# Side-chain replacements in a minibinder against a Pseudomonas DUF1652 protein

The target was a DUF1652 domain-containing protein from Pseudomonas.

Target sequence: MLSVLELRQIIEKGFLPRVCECRIQPDLSITVRVSDQATGRVDLLEAGIASQTLINSQAINKLVSELREDLAFCRQTRKRWARL

Starting binder sequence: MKVFSGVDEEGNELTGIILELEDGRVLFIAVHVRKEPPEGKPPTKLSIYKLPKKHSPPKEEPDYILEFDEKPKSEEEIVEKALKVAEEWLKKQ

Folding the sequences together gives this model.
């Protein structure tokens, strides 16, 4: 059975070398914040992630893969809409 | 809910919010904070786009625009404002 610490370590390690902060909220939802080390810019903040099915490292790695897809989409969208 | 942000070389700030509603609708909300707004224009522009699905690119024309003088002090304030405006806009649909 994975601890909260182990869950956080797997998620945060899954984004190296990017800075990633993973927090588990009191309602057991997960918030993942991926940021640029040099600028502090938020590349992805995803909130409201259910934690109840994250019972082993395989499930957590699948989540990390999905979050990486979200990150790619957000970065592409930011690039398109940054010109004002 | 997904949030991202950026700052261009001129200091203009973007915060993007992708919101999936309980009924499956998806909104993209773009909040721009201008360093040098056009003459007579407020510094903050909030745009709402309806998306056909979660990863669809937004169209060039927003479905709703709100411009205002308040400059949010944090990402948390930007998100809070965006969710409130979106809620009120949805009630009027």

All structures and outcomes described here were computed, so they are plausible predictions that no experiment has verified.

## The binder's sheet and the target's helical surface

Valine in place of the binder's Ile18 gave a poorer predicted binder than the starting design, which remained the incumbent. From the second strand, isoleucine had packed against the target's Phe73, whereas valine, one carbon smaller, only grazed it. Elsewhere, the binder's Ala30 and Pro57 gained contact with target Trp81 and Arg80, respectively, while its Leu14 left target Arg78 and its His32 lost a hydrogen bond to the Trp81 backbone. The simplest inference was that valine lacked the reach to cover the Phe73 ring.

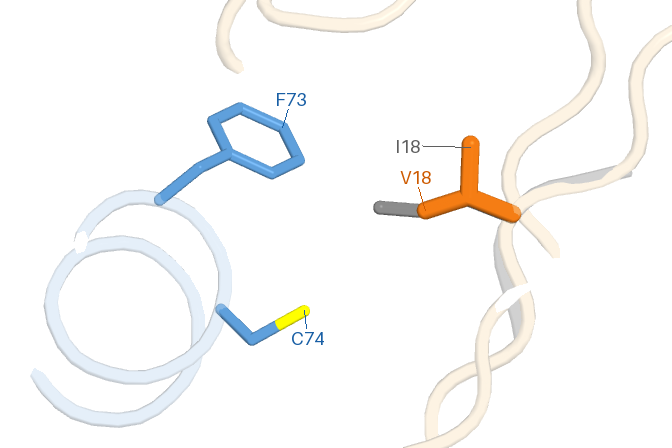
Valine in place of binder Ile18 beside target Phe73 and Cys74, with the old side chain in gray, the new one in orange and target residues in blue. Throughout, dashed lines are the polar contacts of just the one model drawn; the text goes by what most predictions agree on, which may be fewer bonds.

With tyrosine in place of the binder's His32, computed binding went down. This third-strand histidine had formed a hydrogen bond to the backbone of target Trp81 and rested against target Leu84. Tyrosine kept neither interaction and made only marginal contact with Trp81, perhaps because its longer ring could not present a polar group at the same spot. Shifts elsewhere, including a new salt bridge from binder Glu75 to target Arg33, did not compensate.

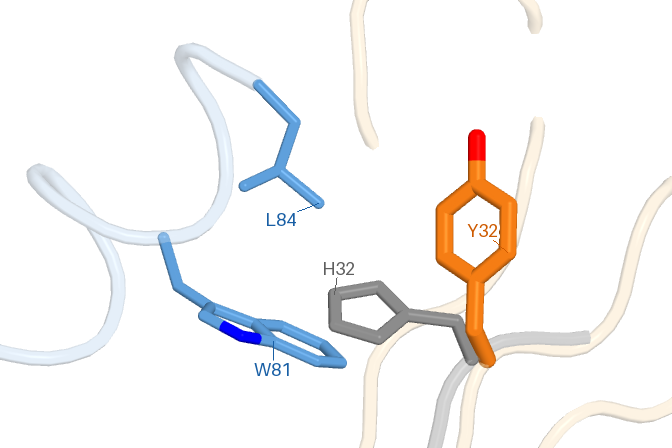
Tyrosine in place of binder His32, with target Trp81 and Leu84.

Valine in place of the binder's Phe4 was predicted to be severely damaging. The phenylalanine projected from the first strand onto the target's helical residues Cys74, Thr77 and Arg78, and without it the binder could not be placed on the target with confidence. Valine is hydrophobic and well suited to strands, so the missing property was probably the size and broad face of the aromatic ring.

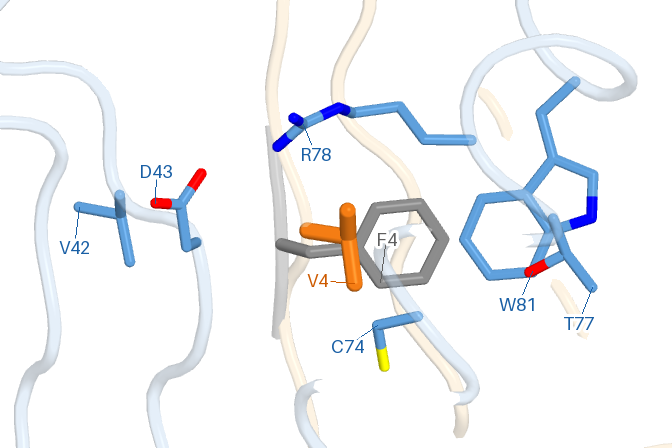
Valine in place of binder Phe4, with target residues including Cys74, Thr77, Arg78 and Trp81.

Isoleucine in place of the binder's Pro58 was predicted to weaken binding. This loop proline had packed on target Trp81 while its backbone formed a hydrogen bond with target Arg80. Isoleucine preserved that bond but packed on target Thr77 instead, and the binder's Leu14 and His32 lost the same contacts as in the Val18 variant. Proline rings often sit well against aromatic side chains and also stiffen loops, and either property may have mattered.

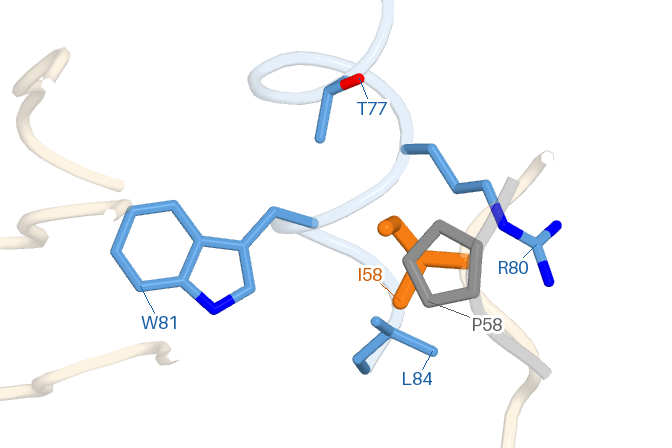
Isoleucine in place of binder Pro58, with target Thr77, Arg80, Trp81 and Leu84.

The variant with arginine in place of the binder's Lys2 was a poorer predicted binder. Lysine, in the first strand, had lain against the target's acidic Glu46 and Asp70. Arginine retained these contacts, formed salt bridges with both residues and also reached target Leu44. The contacts therefore did not explain the decline, although exposed salt bridges can contribute little once the cost of shedding water is paid.

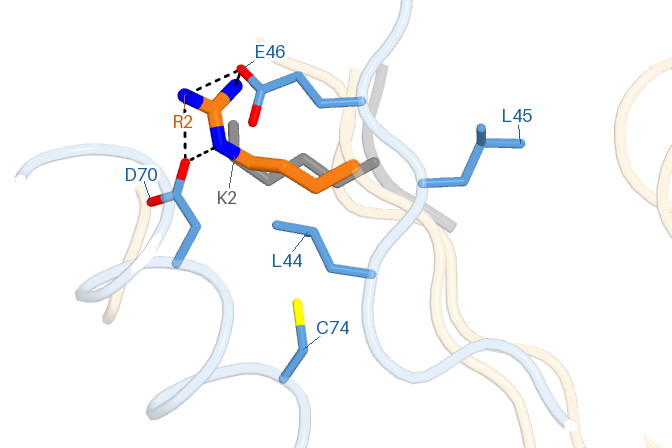
Arginine in place of binder Lys2, with target residues including Leu44, Glu46 and Asp70.

Computed binding went down with serine in place of the binder's Ile18. Where isoleucine had covered target Phe73, the small, polar serine offered little nonpolar surface, and the model found no reliable arrangement of the complex. Together with the valine result, this suggested that the position needed a hydrophobic side chain long enough to meet the ring.

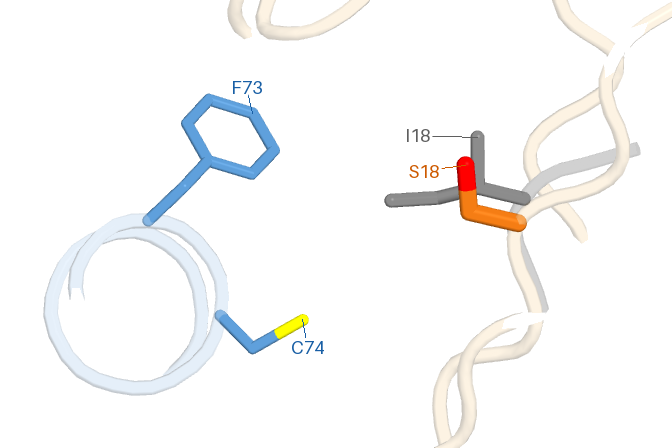
Serine in place of binder Ile18, with target Phe73 and Cys74.

## The first strand and the periphery

Glutamate in place of the binder's Ser5 was predicted to be advantageous, and this variant became the incumbent. Serine had made hydrogen bonds to the backbone of target Val42, including one between the main chains, and its own backbone had bonded to target Arg78. Glutamate preserved these and added packing on Val42, plausibly through the methylene groups of its longer side chain.

In addition, binder Glu9 gained a main-chain hydrogen bond with target Ala82, and binder Lys2 and Ala30 packed on target Leu44 and Trp81, respectively. The Leu14 contact with target Arg78 and the His32 bond to the target's Trp81 backbone disappeared here too, so their loss alone was unlikely to account for the earlier declines.

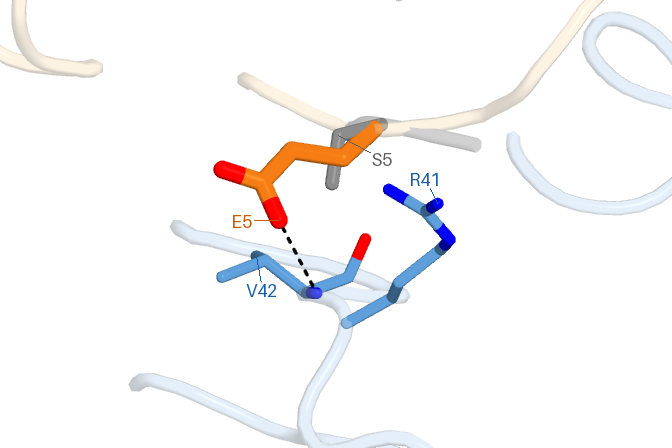
Glutamate in place of binder Ser5, with target Arg41 and Val42.

Isoleucine in place of the binder's Val79 left computed binding essentially unchanged, and the Glu5 design remained the incumbent. Neither side chain at this position in the binder's helix made persistent contact with the target, so the extra carbon had no evident role at the interface.

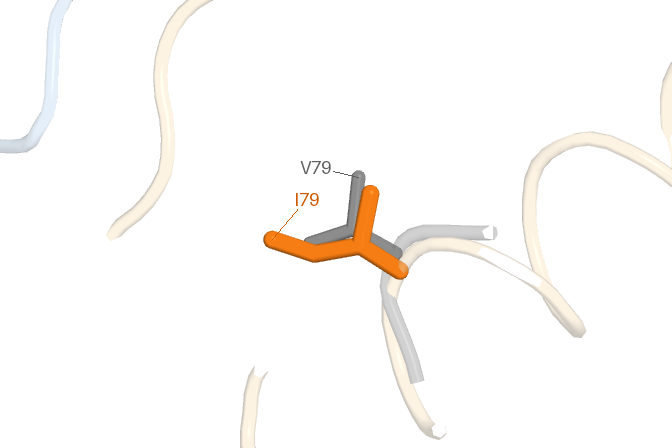
Isoleucine in place of binder Val79, with no target residue near enough to be drawn.

Glycine in place of the binder's Phe4 made a far poorer predicted binder. It removed the entire side chain that had rested on target Cys74, Thr77 and Arg78, and, as with valine, no trustworthy bound structure emerged. Glycine may also have loosened the strand, but the lost ring was the explanation common to both variants.

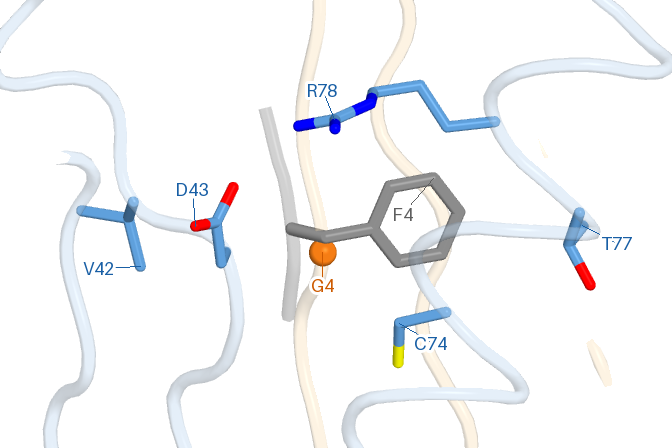
Glycine in place of binder Phe4, with target residues including Cys74, Thr77 and Arg78.

Arginine in place of the binder's Lys59 was predicted to be tolerated, without a gain that would displace the incumbent. The loop lysine had no lasting contact with the target, and arginine merely brushed target Arg80 and Trp81. Exchanging one positive side chain for another at this margin apparently mattered little.

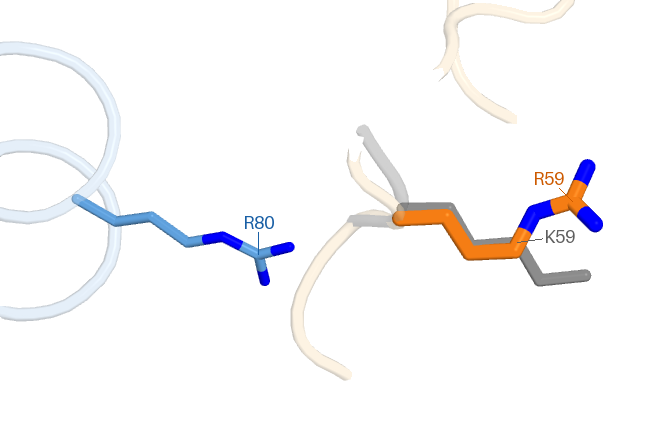
Arginine in place of binder Lys59, with target Arg80.

## The surface around target Phe73 and Trp81, and the binder's helix

Methionine in place of the binder's Phe28 was predicted to strengthen binding greatly, and the variant, carrying both Glu5 and Met28, became the incumbent. From the third strand, phenylalanine had packed on target Thr77 and Trp81. Methionine kept both contacts and extended to target Phe73, while binder Phe4 gained contact with Trp81 and binder Pro58 with target Arg80. A flexible, unbranched side chain probably followed this helical surface better than a rigid ring and let its neighbors settle more closely.

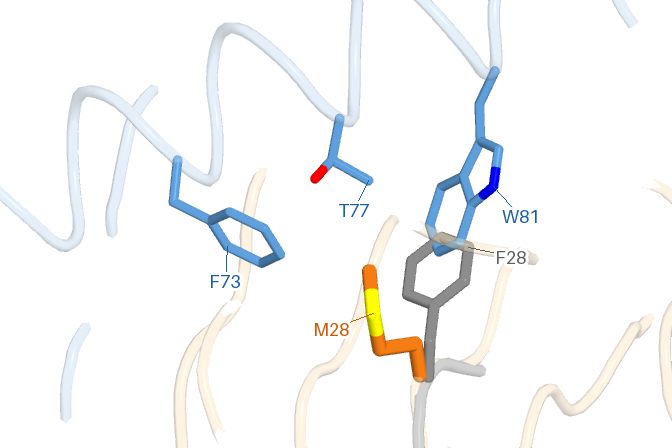
Methionine in place of binder Phe28, with target Phe73, Thr77 and Trp81.

With lysine in place of the binder's Ala30, computed binding stayed about level, and the replacement was not retained. Both residues packed on target Trp81 from the third strand. Lysine's hydrocarbon stem could presumably supply the contact that alanine's methyl group had made, while leaving its charge in water.

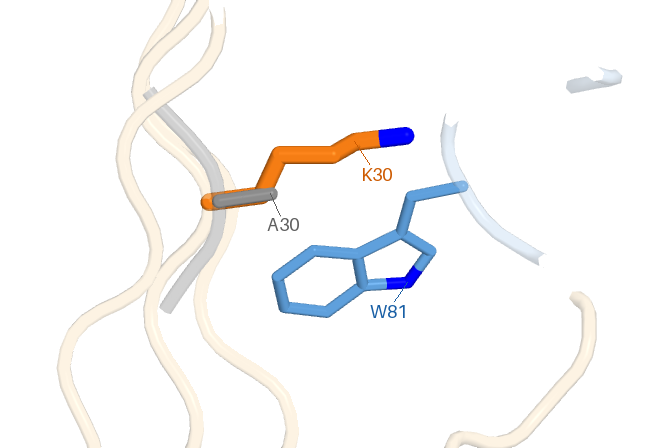
Lysine in place of binder Ala30, with target Trp81.

Serine in place of the binder's Lys92 made no appreciable difference to predicted binding, and the incumbent stood. The position lay near the binder's C terminus, in its helix, and neither residue engaged the target consistently. Its length and charge thus seemed unimportant for recognition.

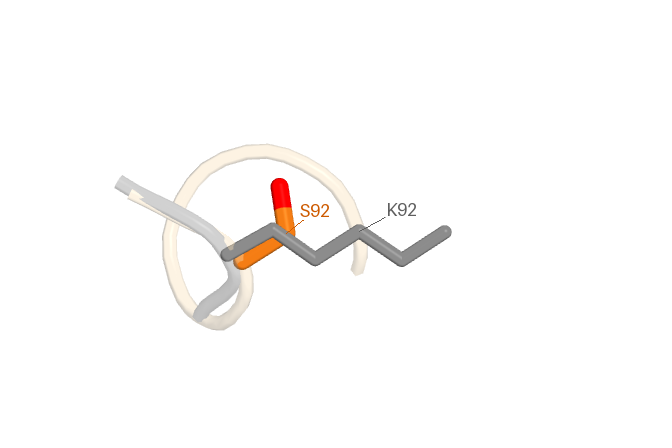
Serine in place of binder Lys92, with no target residue close enough to show.

Phenylalanine in place of the binder's His55 was predicted to be tolerated, though it brought no advantage and was not kept. The loop histidine had packed on target Glu69 and Phe73 and formed a hydrogen bond to target Asp70. Phenylalanine retained the packing but could not make the bond. Either that bond contributed little, or the more hydrophobic ring offset its loss.

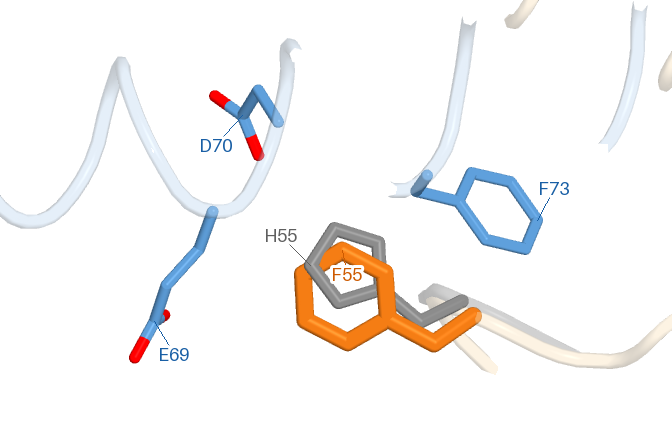
Phenylalanine in place of binder His55, with target Glu69, Asp70 and Phe73.

Isoleucine in place of the binder's Val79, now tested in the presence of Met28, was again neutral for computed binding. Both helical side chains still lacked any sustained contact with the target, and the incumbent kept its valine.

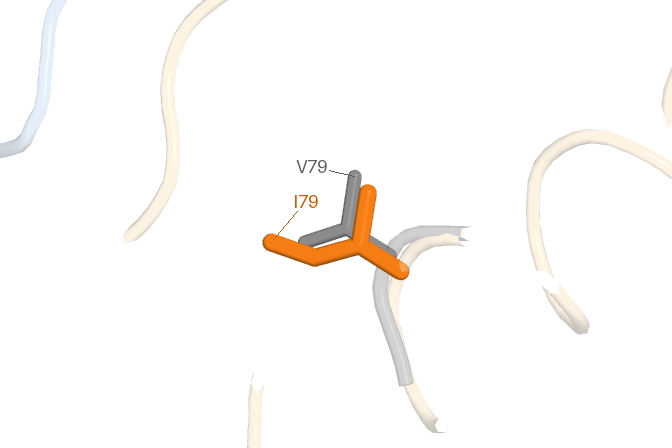
Isoleucine in place of binder Val79 in the Met28 design, with no target residue within drawing range.

## The paired strands and the third strand

Serine in place of the binder's Glu5, which restored the starting residue, sent computed binding sharply down. In the incumbent, glutamate packed on target Arg41 as well as Val42. Serine kept the main-chain bond with Val42 and its backbone bond to target Arg78, but lost the packing and the additional hydrogen bond to the Val42 backbone. Binder Glu9 also lost its hold on target Ala82 and Arg83, and binder Pro58 its packing on target Arg80. Met28 had therefore not made Glu5 redundant in the model. Attraction to the positive Arg41 may have favored glutamate, although no salt bridge was seen.

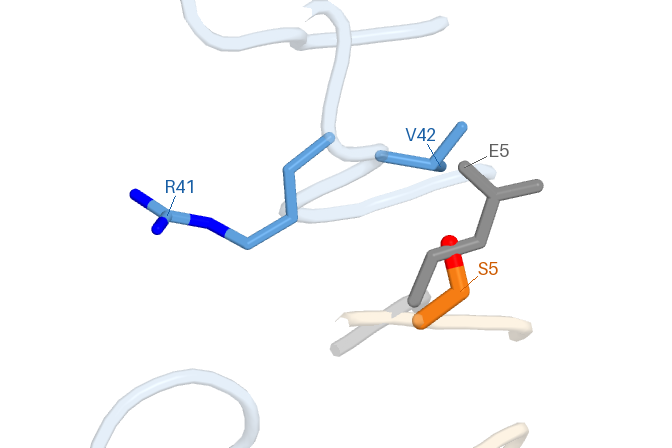
Serine in place of binder Glu5, with target Arg41 and Val42.

Leucine in place of the binder's Met1 was predicted to be strongly damaging. Both residues made the same main-chain hydrogen bond with Ala47 in the target's strand, and binder Lys2 even gained a salt bridge to target Asp70. These contacts offered no explanation for so large a decline.

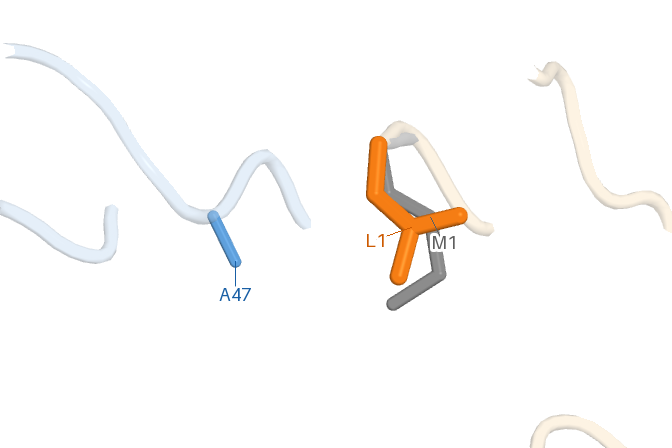
Leucine in place of binder Met1, with target Ala47.

The variant with proline in place of the binder's Ala30 was a much poorer predicted binder. Proline still packed on target Trp81, as alanine had, but binder Tyr49 in the fourth strand lost its contact with that tryptophan. Because lysine had been tolerated here, bulk was an unlikely cause. Proline lacks an amide hydrogen and restricts the backbone, so it probably distorted the sheet that presented the surrounding side chains to Trp81.

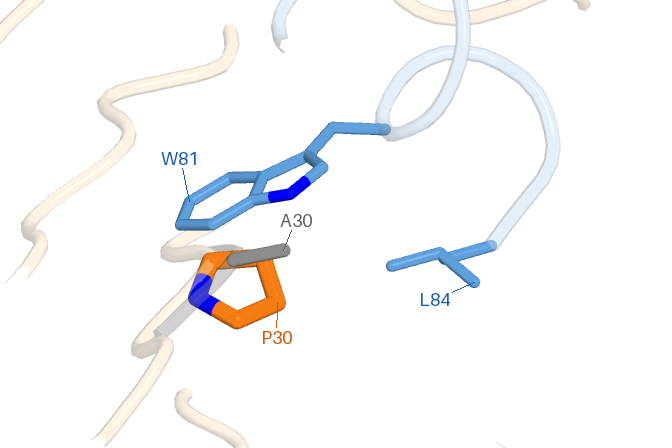
Proline in place of binder Ala30, with target Trp81 and Leu84.

Tyrosine in place of the binder's Glu5 was predicted to weaken binding severely. Glutamate had combined packing on target Arg41 and Val42 with hydrogen bonds to Val42 and Arg78, whereas the tyrosine variant could not be positioned reliably on the target. With serine also inferior, the site appeared to suit a slender, flexible, acidic side chain over either a short one or a bulky ring.

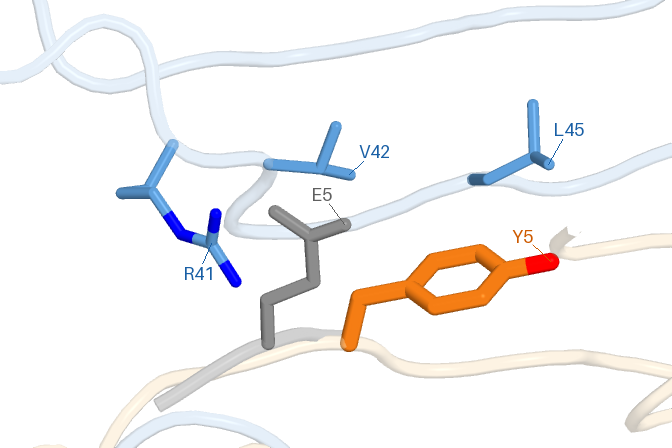
Tyrosine in place of binder Glu5, with target Arg41, Val42 and Leu45.

## The interface as a whole

The best design carried glutamate in place of Ser5 and methionine in place of Phe28. It was a far better predicted binder than the starting design, and its interface was modelled with confidence.

Final binder sequence: MKVFEGVDEEGNELTGIILELEDGRVLMIAVHVRKEPPEGKPPTKLSIYKLPKKHSPPKEEPDYILEFDEKPKSEEEIVEKALKVAEEWLKKQ

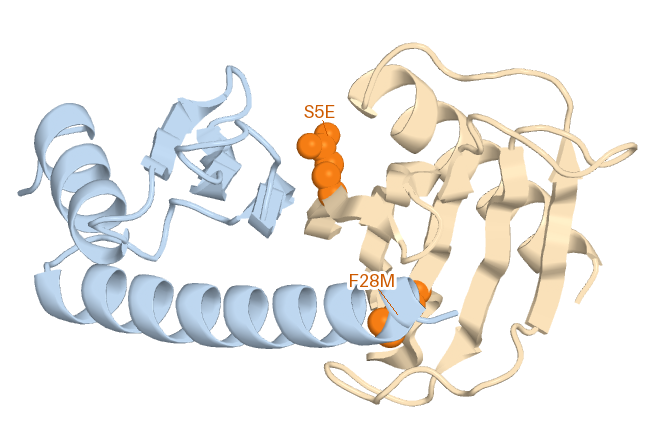
The final complex, with the target in pale blue, the binder in pale orange and the side chains that differ from the start as orange spheres.

Taken together, the predictions favored a binder whose first strand paired, through positions 1, 3 and 5, with the main chain of target Ala47, Leu45 and Val42, while its sheet covered the helical surface from target Phe73 to Trp81. On the binder, that cover called for a large aromatic ring at position 4, a hydrophobic side chain with the reach of isoleucine at 18 and a flexible methionine at 28. Glutamate was preferred at binder position 5, against target Arg41 and Val42, and proline at 58, against target Arg80 and Trp81. The binder's Met1, Lys2 and His32 were each favored over the one alternative tried, for less certain reasons.

There was latitude for alanine or lysine at binder position 30, for either ring tested at 55, and for the replacements made at 59, 79 and 92. The predictions argued against shrinking the side chains at 4 and 18, placing serine or tyrosine at 5, or introducing proline into the strand at 30, and they gave no reason to pursue additional salt bridges for their own sake.